The target was small ribosomal subunit protein bS6 from Cyanophyceae.

Target sequence: MTVALKPFYETMYILRPDLGEELTQQAIEKFKTTLGDLGGEEIQVLNRGRRRLAYPIRKFSDGIYIQLNYYGGSNTVTAFERAMRLSEDVMRYLTIAQEPPEPIPGAEPLDIATPE

Starting binder sequence: GKKYEFSVRAEYENEEELEDILELLGLAAELSLGGEDVDMEVYVDENGNIWLRATFKRKLSKKEVEKVKERLREVFKGYPGVSLFFEYREVESQ

A model of the two together, with the target as the first chain:
């Protein structure tokens, strides 16, 4: 039996710092929901807080850093990054494929024979 | 106490990519090394090269260092004119 494991991704995006607390929280929730609608699973949201930018964007020298950890396919990532690219609230984003936080125990090893 | 520094110098051929490289290096560093116990700085030196310096209070294992290098190389696969030069060393705390 082949276990259909989806890749694990970490996406970080930076929100413009001038949204205020209410609109910031709305943006965070919107992107979590959007990611789920696009096929993201087991989504963990980490608010890294307001941090200084490595390079100023427009007139801003800082931003609000949000990290999403999730399982999904490459189509999920492509669609999600498009959504972030079109948003006026997101200044930057980056997705990195990662090893899952823990191995999936109990996966059926149908073909465990050593390579010839 | 002692501190440990992971550093990356990025050389690039296309000046139009400067802002992209700065942005990606900063984000990739936050994802790969970020934490409350890490000081990170990204800047352009006098020769135009881009630097990341991440300073830790704990020593990274050899496996951890190689994993970070691999992730950074992966981020820049779309930028064939970019060369990354890594260093990991103990530095004086002060």
């Amino acid at each position: 039996m082949t276990v259909a494991l989806k890749p694990f991704y970490e996406t970080m995006y930076i929100l413009r710092p001038d949204l205020g607390e209410e609109l910031t929280q709305q943006a965070i929730e919107k992107f979590k929901t959007t990611l789920g609608d696009l096929g993201g699973e087991e989504i963990q949201v980490l608010n890294r807080g307001r941090r200084r930018l490595a390079y100023p964007i427009r007139k801003f020298s800082d931003g609000i850093y949000i990290q999403l950890n999730y399982y999904g396919g490459s189509n999920t990532v492509t669609a999600f990054e498009r959504a972030m690219r079109l948003s006026e609230d997101v200044m930057r984003y980056l997705t990195i494929a990662q090893e899952p936080p823990e191995p999936i125990p109990g996966a059926e090893p149908l073909d465990i024979a050593t390579p010839e | 106490g002692k501190k440990y520094e992971f550093s990356v110098r990025a050389e690039y051929e296309n000046e139009e990519e400067l802002e992209d490289i700065l942005e990606l290096l900063g984000l990739a560093a936050e994802l790969s090394l970020g934490g409350e116990d890490v000081d990170m700085e990204v800047y352009v030196d006098e020769n135009g090269n881009i630097w990341l310096r991440a300073t830790f209070k704990r020593k990274l294992s050899k496996k951890e260092v190689e994993k970070v290098k691999e992730r950074l190389r992966e981020v820049f696969k779309g930028y064939p004119g970019v060369s990354l030069f890594f260093e990991y060393r103990e530095v004086e705390s002060q």

All structures and binding outcomes described here were computed, not measured in experiments.

## Trial 1: L22K

In the models, the L22K variant looked like a worse binder than the starting design, which remained the reference. L22, in the binder's first helix, had rested against the target's Y55. Lysine put a charge beside that ring, but no reliable pose emerged to show its effect.

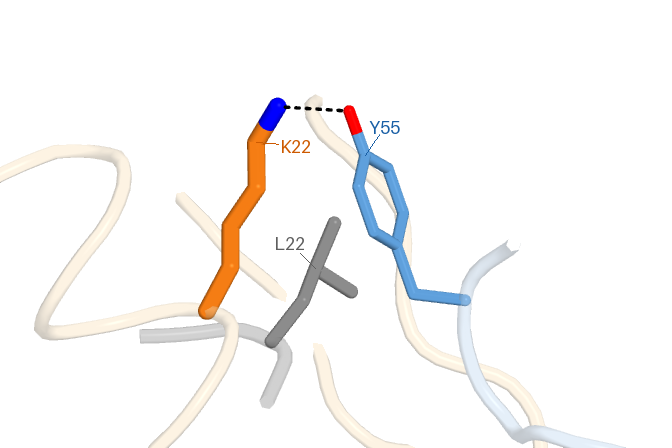
L22K near target Y55, with the old side chain in gray, the new one in orange and target residues in blue. The close-ups each come from a single predicted structure, whose polar contacts are dashed; some don't hold up in repeat predictions, and the text doesn't count them.

## Trial 2: A28G+M40L

With A28G+M40L, predicted binding was essentially preserved, and the reference was unchanged. In the binder's first helix, A28 had grazed target L94 and I96, while glycine grazed only L94. In its second strand, M40 had brushed target R51, while leucine made no lasting contact. Both original contacts were marginal, which may explain the tolerance.

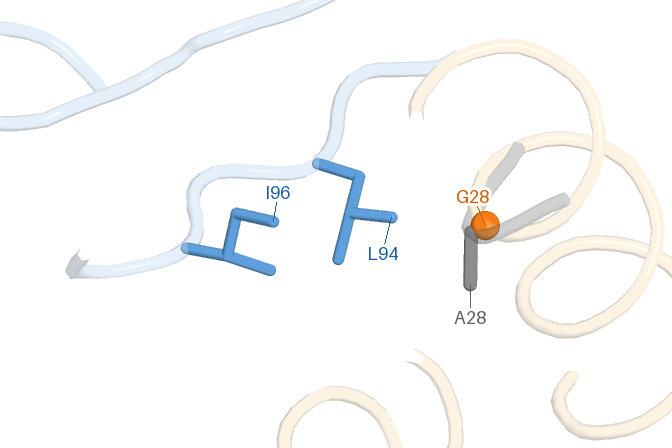
A28G near target L94 and I96.

## Trial 3: L27Q

L27Q rendered the binder far less sticky toward the target in the prediction. L27, in the first helix, had lain against M12, I14, R92 and L94 on the target's strands. The glutamine variant could not be placed with confidence, suggesting that this largely hydrophobic patch needed a nonpolar partner.

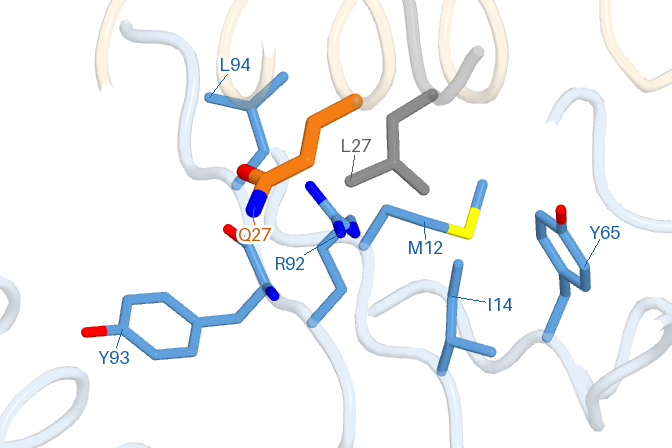
L27Q with target M12, I14, Y65, R92, Y93 and L94.

## Trial 4: L24I+G34D+R71Y

In the L24I+G34D+R71Y variant, modelled recognition of the target was poorer. Binder L24 and the loop residue G34 had only skimmed target L94 and R48, respectively. R71, in the second helix, had formed a salt bridge with target E10 and touched I96 and Q98. Tyrosine could not supply that charge, but without a dependable pose or separate swaps, the cause remained open.

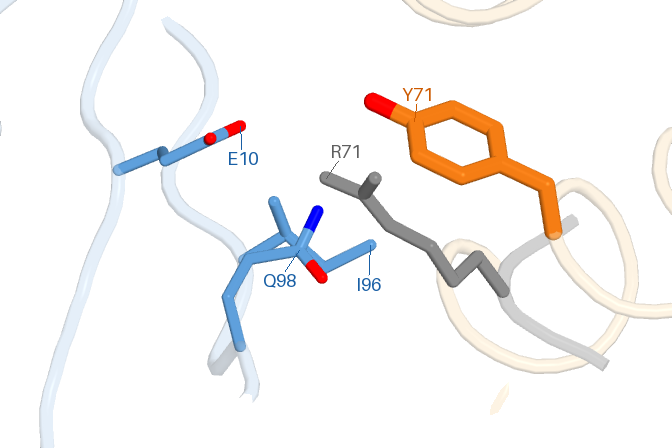
R71Y with target E10, I96 and Q98.

## Trial 5: E30F+L31M

The E30F+L31M variant's predicted affinity increased, and it became the reference. Both swaps lay in the first helix. E30 had touched target M12 and Y65 and formed a salt bridge with R51. Phenylalanine gave up the bridge but packed against all three and R48. Methionine retained leucine's contacts with target M12, L94 and I96, exchanging Q67 for E10 and T11.

Binder R71 also lost its bridge to target E10. An aromatic ring suits methionine, tyrosine and arginine neighbors, so better packing may have outweighed the lost charge pairs, although neither swap was tested alone.

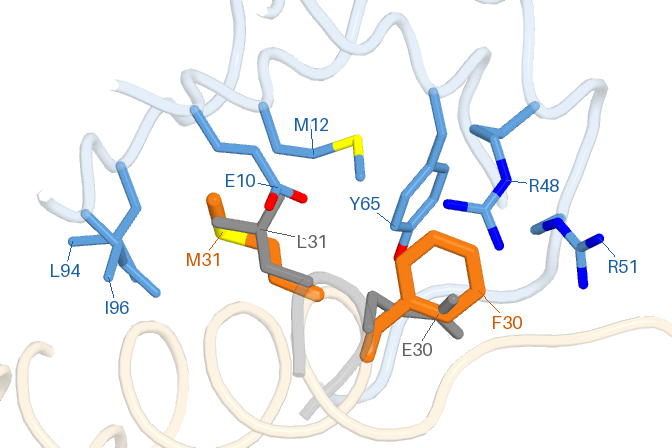
E30F+L31M with target E10, M12, R48, R51, Y65, L94 and I96.

## Trial 6: L22K

On the new reference, L22K looked like a worse binder in the models. Lysine lay against target Y55 as leucine had, probably using the nonpolar part of its side chain. Elsewhere, binder M31 lost contact with target T11, and binder R71 lost a hydrogen bond to target Q98. These distant changes offered no clear mechanism.

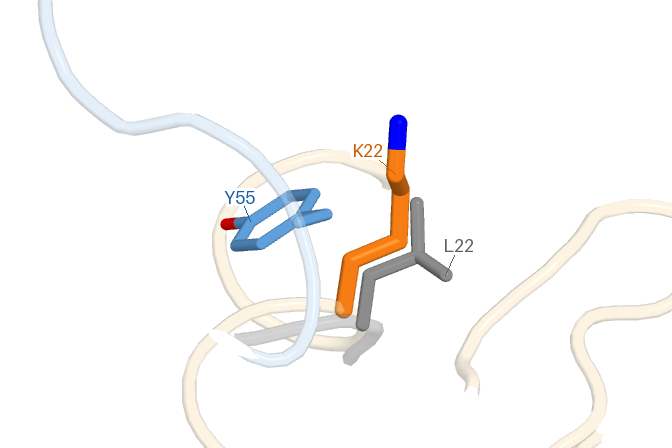
L22K beside target Y55.

## Trial 7: E23A+G35I+M40P

With E23A+G35I+M40P, predicted binding was diminished. Alanine at binder position 23, in the first helix, kept glutamate's contact with target R92. The loop residue G35 had brushed target R48 and R51, whereas isoleucine made no stable contact, and neither did methionine or proline at binder position 40. The contacts explained little, though proline may have disturbed the binder's second strand.

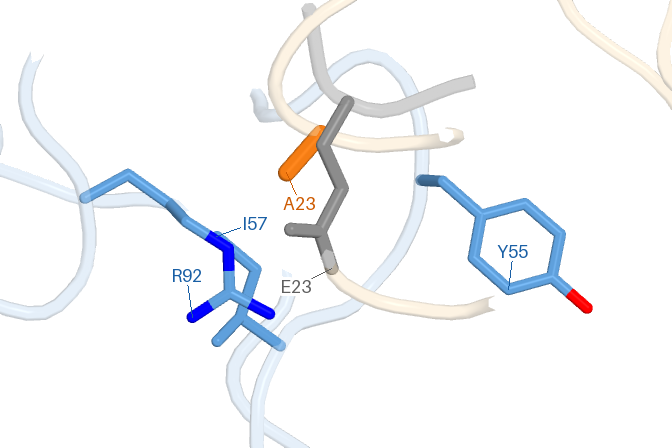
E23A with target Y55, I57 and R92.

## Trial 8: L22K+E23A+L24A

L22K+E23A+L24A made the binder stickier in the prediction and became the reference. Binder K22 and A23 retained contact with target Y55 and R92, respectively, while shortening L24 to alanine left only a faint touch on target L94. In the second strand, binder V42 gained contact with target Y55.

Since L22K alone had fared worse, the benefit probably depended on one or both alanines. Their small size may have let the helix settle more comfortably.

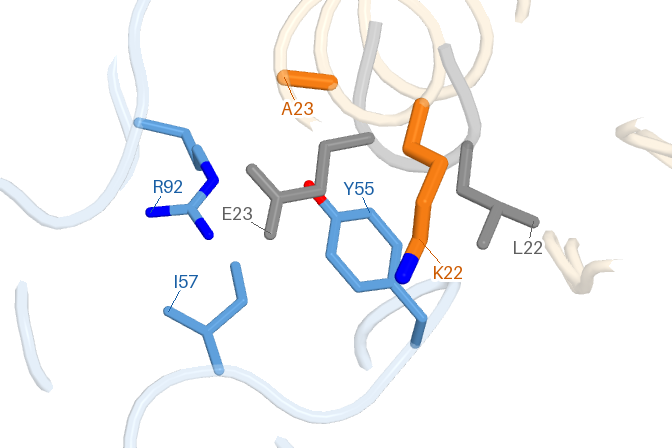
L22K+E23A with target Y55, I57 and R92.

## Trial 9: G26K+F30L

In the G26K+F30L variant, modelled recognition was far poorer, and the binder adopted a different pose. G26, in the first helix, had made no stable contact, whereas lysine formed a salt bridge with target E10 and touched M12 and I96. Binder L30 lacked phenylalanine's contacts with target R48 and R51, lying instead on M12, I14, Y65, R92, Y93 and L94. Either the added bulk or the missing ring could have displaced the helix.

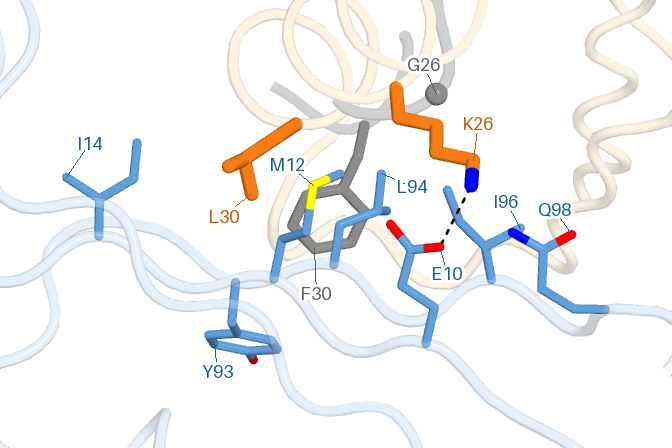
G26K+F30L, with the old binder laid onto the new pose, near target E10, M12, I14, Y93, L94, I96 and Q98.

## Trial 10: A24H+F30N

The A24H+F30N variant's computed affinity decreased sharply. Histidine pressed on target L94, which alanine had only grazed. Asparagine hydrogen-bonded to target R51 and still touched Y65, but lost M12 and R48. The backbone of binder G34 gained a hydrogen bond to target R51, and binder R71 traded its bond to target Q98 for a salt bridge with E10. These polar gains apparently could not replace the ring's packing, though histidine may also have contributed to the decline.

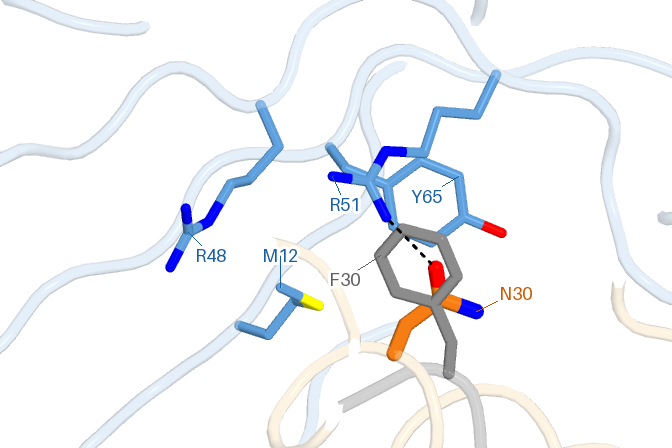
F30N with target M12, R48, R51 and Y65.

## Trial 11: K22F+D39F+R71H

The K22F+D39F+R71H variant looked like a much worse binder and had no trustworthy modelled pose. Binder K22 had touched target Y55, while D39, in the second strand, had made no lasting contact. Binder R71 had touched target I96 and hydrogen-bonded to Q98. The shorter histidine might not have reached them, but no swap could be singled out.

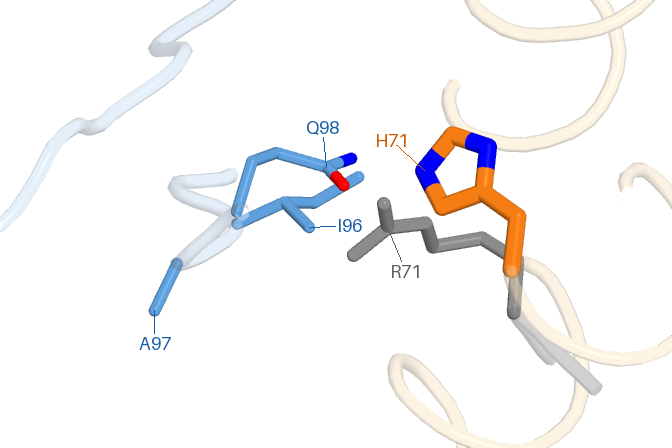
R71H with target I96, A97 and Q98.

## Trial 12: K22W+A28F+D39E

With K22W+A28F+D39E, predicted binding was greatly diminished. Tryptophan kept lysine's contact with target Y55, and both touched A54 and hydrogen-bonded to its backbone. Phenylalanine pressed on target I96, which alanine had only brushed, and binder position 39 stayed clear of the target.

Despite some new contacts elsewhere, binder L27 lost target R92, and binder V42 lost its packing and backbone hydrogen bond with target A54. The larger side chains may have pried these contacts apart.

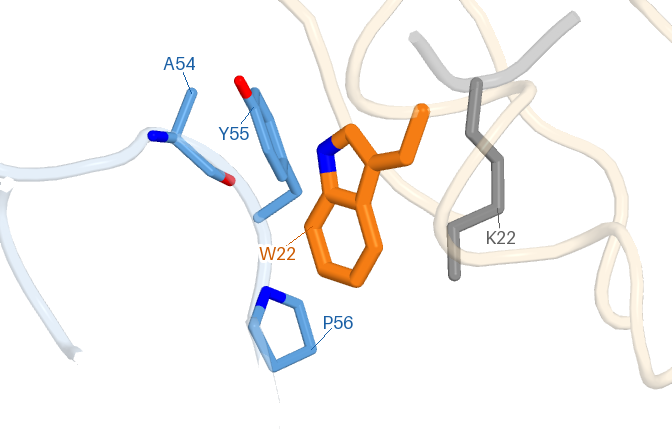
K22W with target A54, Y55 and P56.

## Trial 13: K22R+V75F

K22R+V75F left the binder far less sticky in the prediction, with no credible pose. Binder K22 had rested on target Y55, and V75, in the second helix, on target I96. Because arginine preserved the charge, crowding by phenylalanine seemed the likelier cause, though this was not isolated.

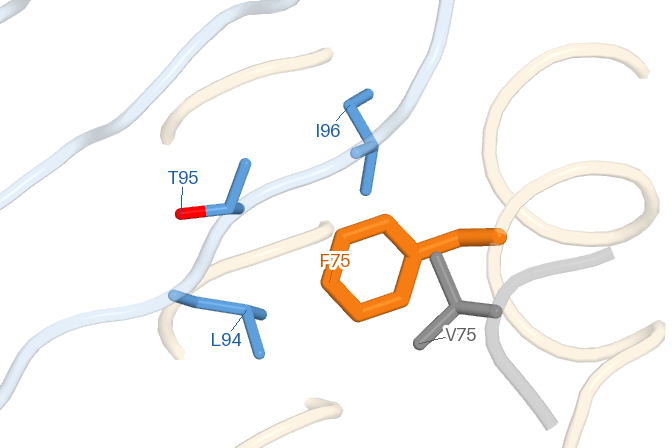
V75F with target L94, T95 and I96.

## Trial 14: G35I

In the G35I variant, modelled recognition was better, and it became the reference. Glycine had skimmed target R51, while isoleucine made no persistent target contact. Binder L27 gained target Y65, and binder R71 lost its hydrogen bond to target Q98. The benefit was presumably indirect, perhaps from a less flexible loop following the first helix.

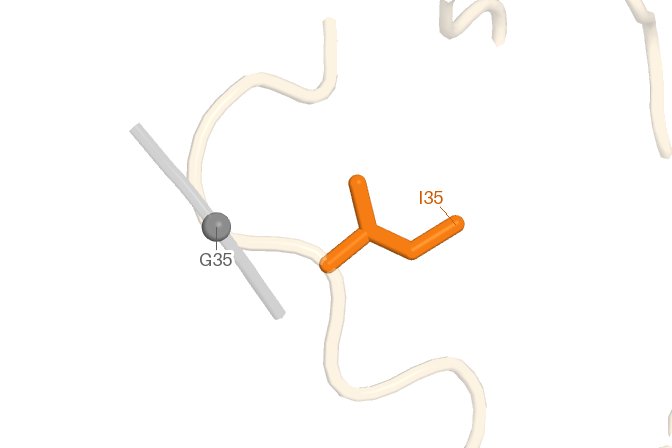
G35I, with no target residue close enough to be drawn.

## Trial 15: A28L+M40P

The A28L+M40P variant's predicted affinity fell steeply. Leucine packed against target L94 and I96, which alanine had only grazed, but binder V75 lost both, as though pushed away. Proline rested on target A54, where methionine had brushed L53 and A54. A new salt bridge from binder E19 to target R92 and a restored hydrogen bond from binder R71 to target Q98 did not compensate.

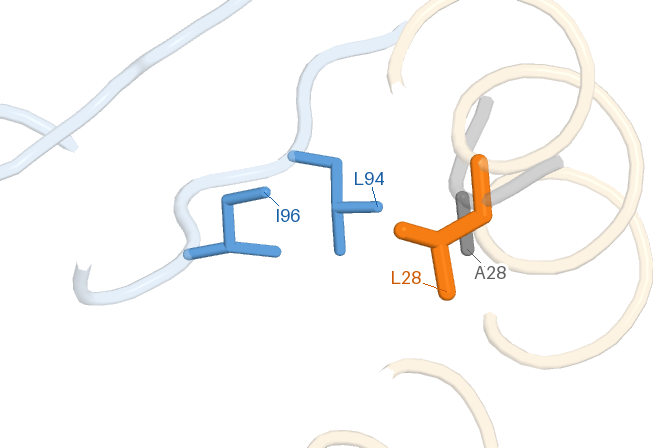
A28L with target L94 and I96.

## Trial 16: M40P

M40P alone looked like a far worse binder in the models. Proline skimmed target L53 and A54 just as methionine had, while binder D39 gained a salt bridge to target R51 and binder R71 a hydrogen bond to target Q98. The contacts therefore did not explain the decline. Proline lacks a backbone hydrogen-bond donor and may have distorted the strand, which could also account for trials 7 and 15.

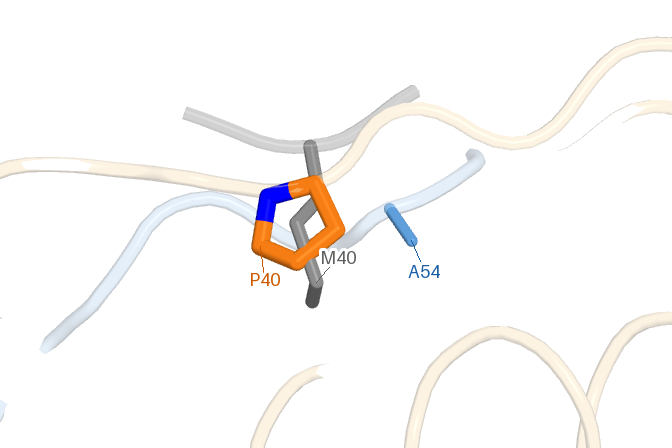
M40P near target A54.

## Trial 17: F30Y+D39E

With F30Y+D39E, predicted binding was about the same, and the reference stood. Tyrosine kept phenylalanine's contacts with target M12, R51 and Y65 but not R48. Glutamate lost aspartate's faint contact with target R52. Retaining an aromatic ring at binder position 30 appeared to preserve the important packing.

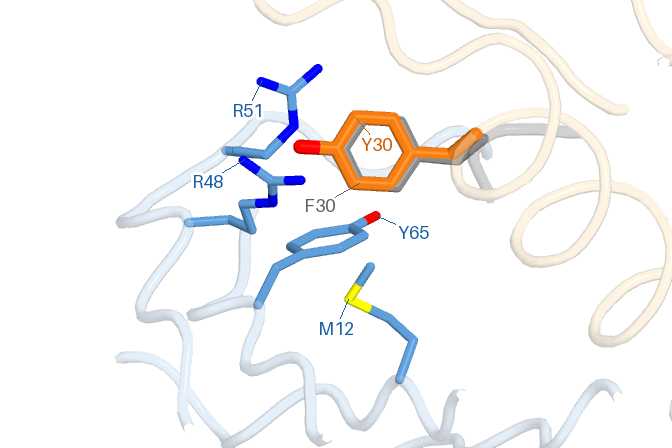
F30Y with target M12, R48, R51 and Y65.

## Final design and target preferences

The best design came from trial 14 and carried L22K+E23A+L24A+E30F+L31M+G35I. It had a confidently modelled interface and was predicted to bind far better than the starting design.

Final binder sequence: GKKYEFSVRAEYENEEELEDIKAALGLAAFMSLGIEDVDMEVYVDENGNIWLRATFKRKLSKKEVEKVKERLREVFKGYPGVSLFFEYREVESQ

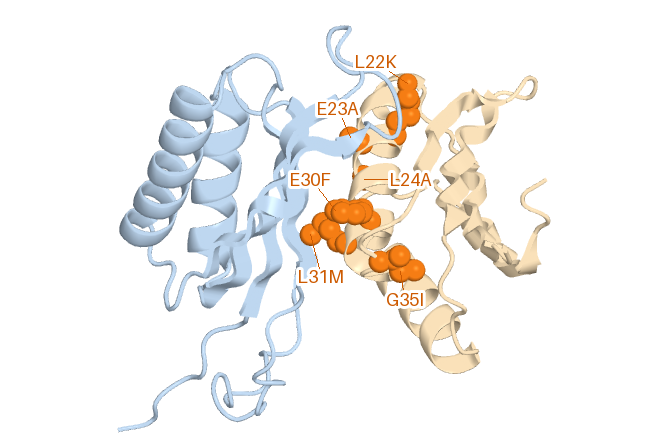
The final complex, with the target in pale blue, the binder in pale orange and side chains that differ from the start as orange spheres.

The predictions favored a nonpolar face on the binder's first helix, laid across the target's strands. Leucine at position 27 covered target M12, I14, Y65, R92, Y93 and L94. An aromatic ring at 30 met target M12, R51 and Y65, and methionine at 31 reached target E10, M12, L94 and I96. A compact valine at 75 extended the cover over target L94 and I96.

At the edges, binder V42 and the A23 backbone hydrogen-bonded to target A54 and Y55, respectively, and binder E36 paired with target R48. The models favored small residues at binder positions 23 and 24, lysine at 22 only alongside them, and isoleucine in the loop at 35.

The predictions most clearly disfavored polar glutamine at binder position 27 and proline at 40. Replacing the ring at 30 with a nonaromatic residue, or adding bulk at 26, 28 or 75, also fared poorly, though only in combined swaps. Extra salt bridges and hydrogen bonds did not rescue designs whose central packing had been disturbed.